The target is a bacterial polymerase beta nucleotidyltransferase domain-containing protein.

Target sequence: MQIRERDLKILQAIFSRFASVRRVLLFGSRATGTARRASDIDLAVVAPEMSPSEWTELAEQVEESSIIYRIDLVRLDTLPEGTLKEYILREGIPIYQAGES

Starting nanobody, numbered sequentially: QVQLVESGGGLVQAGGSLRLSCAASGSISGFKYMGWYRQAPGKQRELVAAISRSGRPLYADSVKGRFTISRDNAKNTVYLQMNSLKPGDTAVYYCNLLLTRRGEQLFYWGQGTQVTVSS

Modelled complex:
Amino acid sequence: MQIRERDLKILQAIFSRFASVRRVLLFGSRATGTARRASDIDLAVVAPEMSPSEWTELAEQVEESSIIYRIDLVRLDTLPEGTLKEYILREGIPIYQAGES
Amino acid sequence: QVQLVESGGGLVQAGGSLRLSCAASGSISGFKYMGWYRQAPGKQRELVAAISRSGRPLYADSVKGRFTISRDNAKNTVYLQMNSLKPGDTAVYYCNLLLTRRGEQLFYWGQGTQVTVSS
Repeated sequence: MQIRERDLKILQAIFSRFASVRRVLLFGSRATGTARRASDIDLAVVAPEMSPSEWTELAEQVEESSIIYRIDLVRLDTLPEGTLKEYILREGIPIYQAGES
Repeated sequence: QVQLVESGGGLVQAGGSLRLSCAASGSISGFKYMGWYRQAPGKQRELVAAISRSGRPLYADSVKGRFTISRDNAKNTVYLQMNSLKPGDTAVYYCNLLLTRRGEQLFYWGQGTQVTVSS
């Protein structure tokens, strides 16, 4: 997993502010070990009860963080079968779980 | 409103090559991923390749090293270069666009293009 411990802690703190976030998975090049120096951080969020306005607020807090890398958020629970969902579930690495620190 | 137009499918002998194109019309503001999925008769639709807004590719294991996804930013078009084609690659290939607007995640599909690989 190719993510700085500092950035991981920042992300976990942000996600913990949203009760509707159940789990977050890292996927893409940083999960597979193929990330370049300036690679984006790809995150898949499991939040089945999250409203569109809460999702927008989460995305805003992530963007306003001190993390210098671009962070792409995808909502996993709304992805249909036969899409990116199966790839993320197979290749993703858990980085946050509600009720854990 | 977004429309996806695919082209480039067809019949090819095993070992051959094809290049698929998918052009998005309309606004793609909030774009996350664009890519290709395929469905063979009697099978579930599966990811083939996708490319992120920043240009990073994702590939299914079955196509790594043989297929290359690329994007033309000026044209909102993605391409799938398919080399060393095998009969098992025979399927309908669908273009897909994933974007987010007003906190909603939206999925757009093309109509599909047939790829047939003969032995």

All structures and binding effects here are model predictions, and experiments could show something different.

## Round 1: Q105P

In the nanobody's CDR3, Q105 lies against the target's R75 and hydrogen-bonds to its backbone and to T78. With proline there, the design ranks far worse than the starting sequence, which remains the baseline.

No reliable binding pose emerges. Proline has no polar side chain and restricts the backbone, so it probably gives up the hydrogen bonds and may distort the loop.

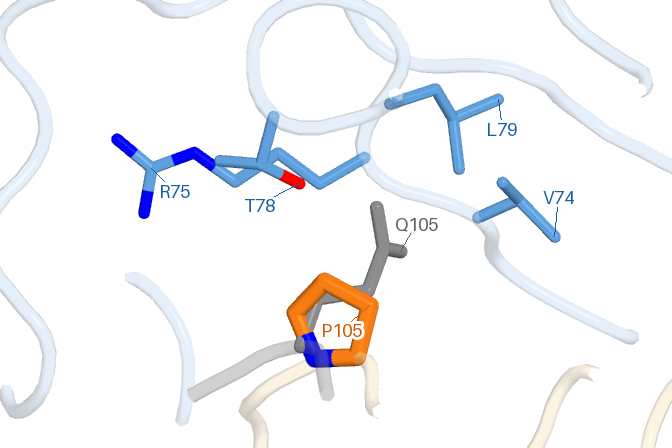
Q105P near target V74, R75, T78 and L79, with the old side chain in gray, the new one in orange and target residues in blue. Only one of the repeated predictions is pictured each time, with dashes for its possible hydrogen bonds; the discussion ignores those that don't recur across predictions.

## Round 2: Y33L

Y33, in CDR1, rests on the target's F27, V74 and L84 and hydrogen-bonds to D42. The leucine variant comes out far behind in the prediction and is dropped.

The model cannot place it with confidence. Leucine is hydrophobic, but likely lacks the broad ring and polar group needed to serve both the greasy patch and the acid beside it.

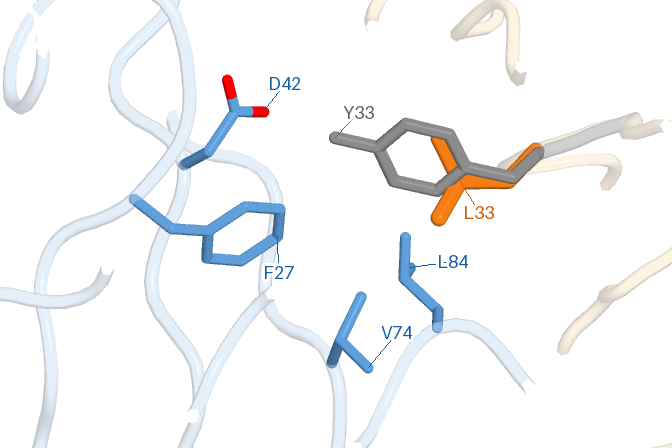
Y33L overlaid on the baseline pose, with target F27, D42, V74 and L84.

## Round 3: Q105V

Valine replaces the glutamine that bonds to the target's R75 backbone and T78. This swap is expected to reduce affinity sharply, so Q105 stays.

The pose is again uncertain. Valine restricts the backbone less than proline, which suggests that losing the side chain's reach and polarity is enough to hurt.

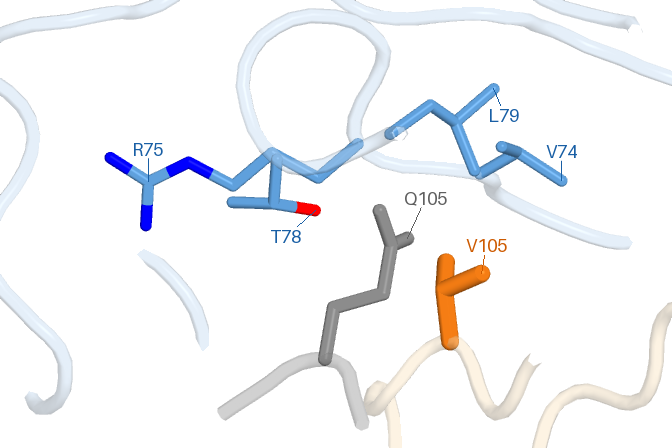
Q105V beside target V74, R75, T78 and L79.

## Round 4: Y33S

Serine takes the place of the tyrosine spanning target F27, V74, L84 and D42. The result is far inferior by the score, and the baseline holds.

No dependable complex is predicted. Serine keeps a hydroxyl, but is probably too short to reach D42 or cover the hydrophobic patch.

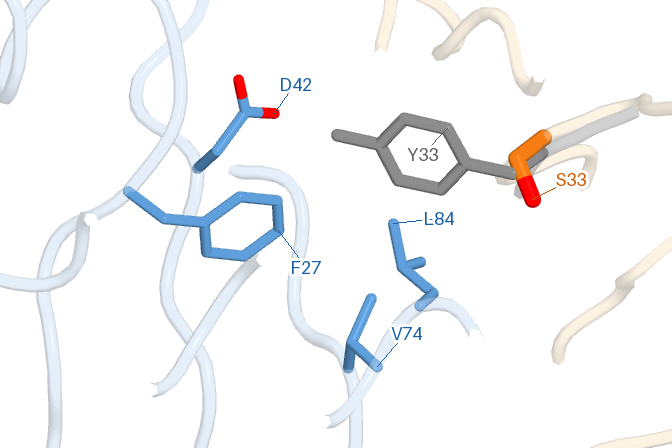
Y33S with target F27, D42, V74 and L84.

## Round 5: L98S and T100L

Both swaps fall in CDR3, where L98 contacts the target's V74 and L79 and T100 just grazes W55. The pair ranks worse, and neither is kept.

The binding mode is unresolved. Removing hydrophobic bulk at 98 is a plausible cause, but its effect cannot be separated from that of T100L.

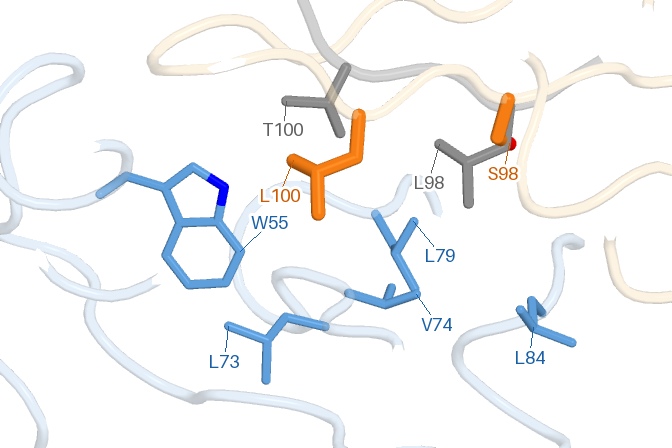
L98S and T100L overlaid on the baseline pose, with target W55, L73, V74, L79 and L84.

## Round 6: L58Y

L58, in CDR2, leans on the target's Y87. Tyrosine here comes out behind in the prediction, so leucine stays.

The ring touches target G28 and L84 as well as Y87. Elsewhere, however, the nanobody loses the hydrogen bonds from Y33 to D42 and from R45 to the G82 backbone, along with L47's contact with Y87. The larger side chain seems to gain local contact by unsettling its neighbours.

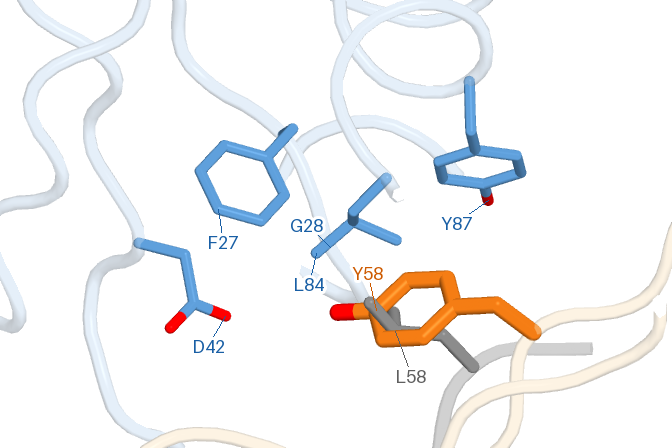
L58Y among target F27, G28, D42, L84 and Y87.

## Round 7: Q105M

Methionine is tried in place of Q105, the partner of target R75 and T78. It is predicted to be severely damaging and is discarded.

The model finds no convincing pose. Methionine resembles glutamine in length and flexibility, so this result points toward the amide's hydrogen bonds as the missing ingredient.

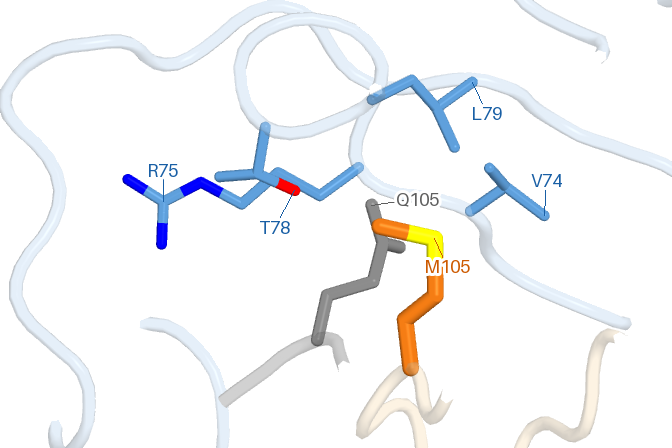
Q105M next to target V74, R75, T78 and L79.

## Round 8: L58R and T100S

These swaps alter L58's contact with target Y87 and T100's faint touch on W55. Together they rank far worse, leaving the baseline unchanged.

There is no trustworthy pose to inspect. A long, charged arginine may fit poorly where leucine sat, though T100S could also contribute.

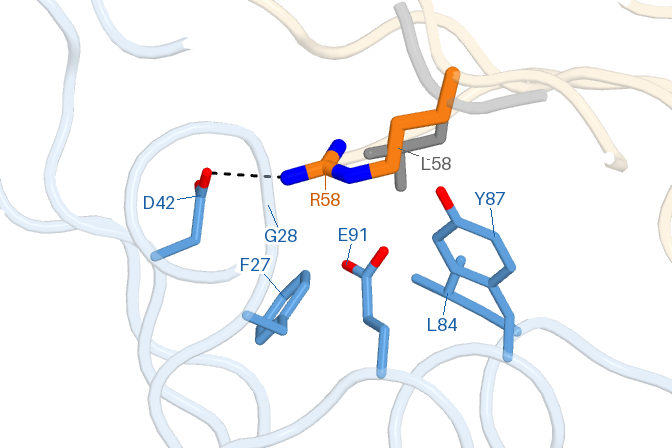
L58R with target F27, G28, D42, L84, Y87 and E91.

## Round 9: Y33R and Q105Y

Here Y33 gives up its place on target F27, V74, L84 and D42, and Q105 its place on R75 and T78. The combination is far inferior by the score and is set aside.

Its placement is uncertain. Both new side chains can hydrogen-bond, but perhaps with the wrong geometry, and either swap could be responsible.

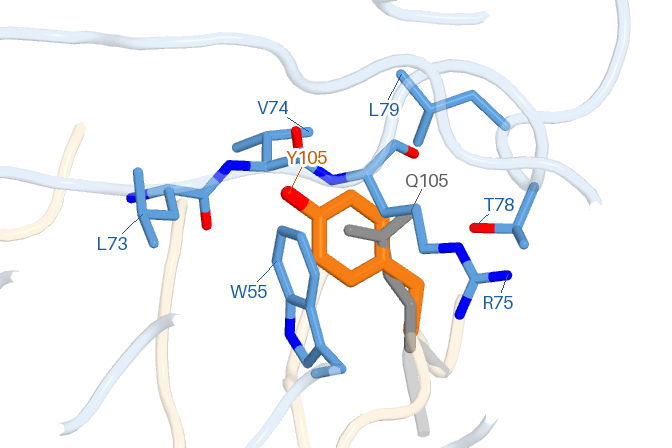
Q105Y overlaid on the baseline pose, with target W55, L73, V74, R75, T78 and L79.

## Round 10: Q105I

Isoleucine replaces the amide that links the nanobody to target R75 and T78. The design falls far behind in the prediction, and glutamine is retained.

No firm pose is found. As with valine and methionine, hydrophobic surface apparently cannot substitute for polar contacts here.

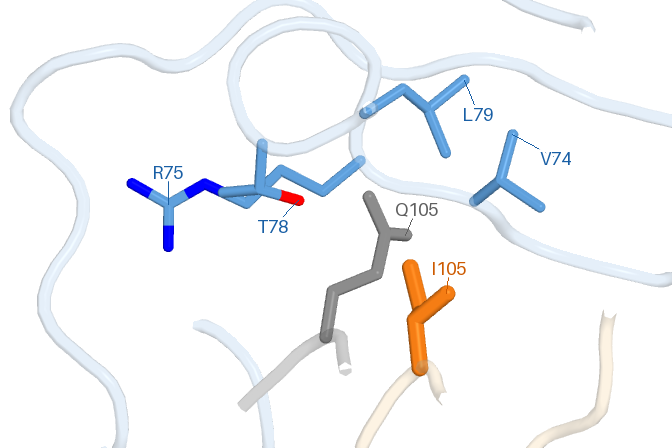
Q105I alongside target V74, R75, T78 and L79.

## Round 11: T100D

T100, which only brushes the target's W55, now changes on its own. Aspartate is expected to enhance affinity, and this design becomes the baseline.

D100 hydrogen-bonds to W55, presumably accepting from the indole NH, and the nanobody's L58 gains contact with target F27. Turning a marginal touch into a specific polar interaction is the likely benefit.

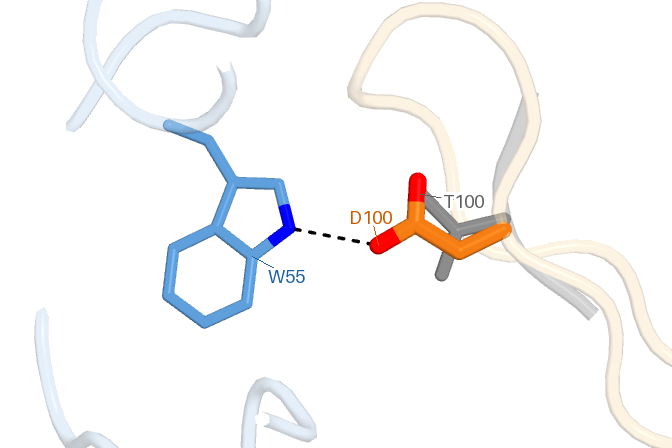
T100D beside target W55.

## Round 12: S54K and G103M

S54 in CDR2 hydrogen-bonds to the target's D40, while G103 in CDR3 lightly touches P52, W55 and T56. The double swap ranks far worse than the T100D baseline and is dropped.

The complex cannot be modelled reliably. Although lysine complements the charge of D40, both replacements add considerable bulk, and crowding at either site could explain the result.

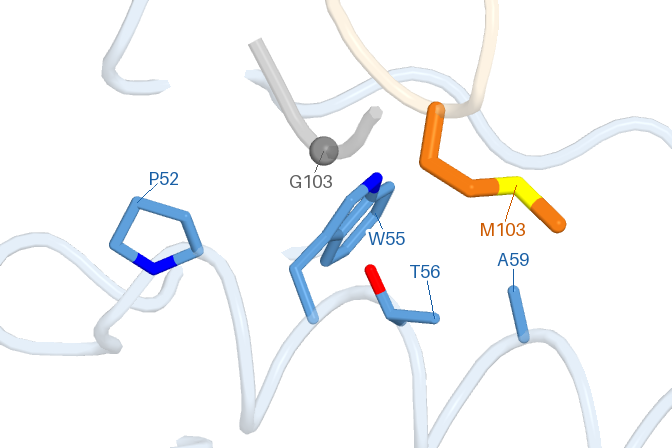
G103M near target P52, W55, T56 and A59.

## Round 13: G103Y

Only G103 changes, at its glancing contact with target P52, W55 and T56. Tyrosine is predicted to be damaging, so glycine stays.

Y103 lies against target W55, T56 and A59, and these contacts do not explain the setback. Glycine may allow a loop shape or close approach that larger residues hinder.

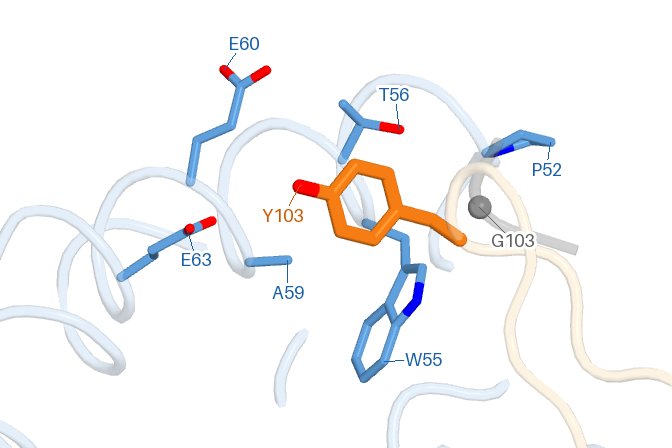
G103Y with target P52, W55, T56, A59, E60 and E63.

## Round 14: Y33W and R56Q

Y33 contacts target F27, V74 and L84 and bonds to D42, while R56 in CDR2 hydrogen-bonds to S39 in the current baseline. The pair is superior by the score, and both swaps carry forward.

W33 sits against target F27, D42 and L84 and hydrogen-bonds to D72. Q56 touches S39 and D40 and bonds to the D40 backbone. The salt bridge with D72 passes from the nanobody's R53 to its K32, and L58 picks up target G28.

Like tyrosine, tryptophan combines an aromatic face with a hydrogen-bond donor, which plausibly suits this site. Still, neither swap is tested alone, so the credit belongs to the pair.

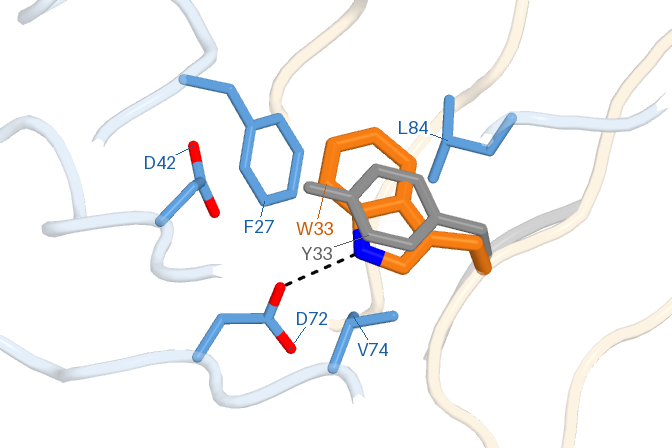
Y33W among target F27, D42, D72, V74 and L84.

## Round 15: L58F

L58 now contacts the target's F27, G28 and Y87. Phenylalanine ranks far worse and is not adopted.

F58 touches the same residues, but the nanobody's W33 loses its bond to D72, and Q56 loses both its S39 contact and its bond to the D40 backbone. As with tyrosine, a ring at 58 appears to disturb polar contacts elsewhere.

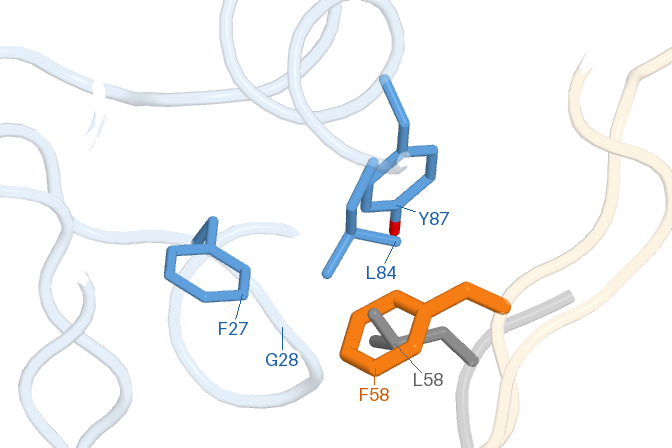
L58F against target F27, G28, L84 and Y87.

## Round 16: L98Y

L98 in CDR3 rests against target V74 and L79. Tyrosine comes out ahead in the prediction and joins the baseline.

Y98 keeps that packing and hydrogen-bonds to the target's R75 backbone. The nanobody's Q105 gives up its own bond to that backbone but gains packing with T78, while W33 loses contact with D42. The advantage probably comes from one side chain supplying both hydrophobic cover and a polar anchor.

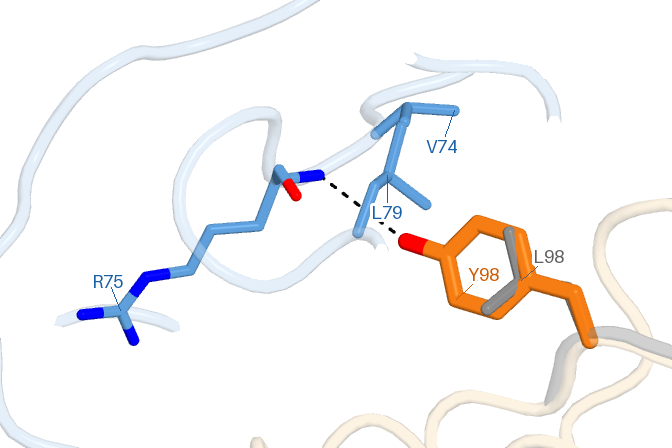
L98Y with target V74, R75 and L79.

## The resulting design

The best design carries Y33W, R56Q, L98Y and T100D. It ranks far better than the start, and its interface is predicted with confidence.

Final sequence: QVQLVESGGGLVQAGGSLRLSCAASGSISGFKWMGWYRQAPGKQRELVAAISRSGQPLYADSVKGRFTISRDNAKNTVYLQMNSLKPGDTAVYYCNLYLDRRGEQLFYWGQGTQVTVSS

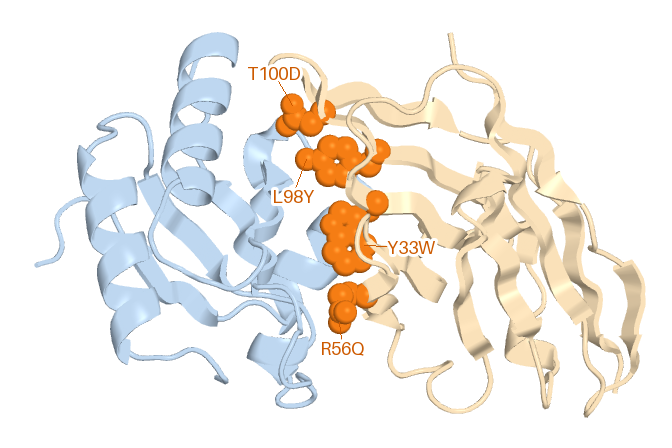
The whole final complex, with the target in pale blue, the nanobody in pale orange and side chains that differ from the start as orange spheres.

The predictions favor covering the target's hydrophobic surface with side chains that also hydrogen-bond at its edges. On the nanobody, that means an aromatic donor at 33, over target F27 and L84, and tyrosine at 98, over V74 and L79. Glutamine is preferred at 105, against R75 and T78, and aspartate at 100, facing W55.

Around the target's acidic residues, the favored arrangement has K32 and W33 engaging D72, with S54 and Q56 at D40. Binder residues Y37, R45, L47, F107 and W109 support the interface along the target stretch from T78 to Y87, although they are not varied here.

Leucine at 58 and glycine at 103 fare better than the larger residues tried. The predictions argue against rings at those positions, leucine or serine at 33, and proline or nonpolar side chains at 105. Extra contact is most promising when the surrounding hydrogen bonds survive or are replaced.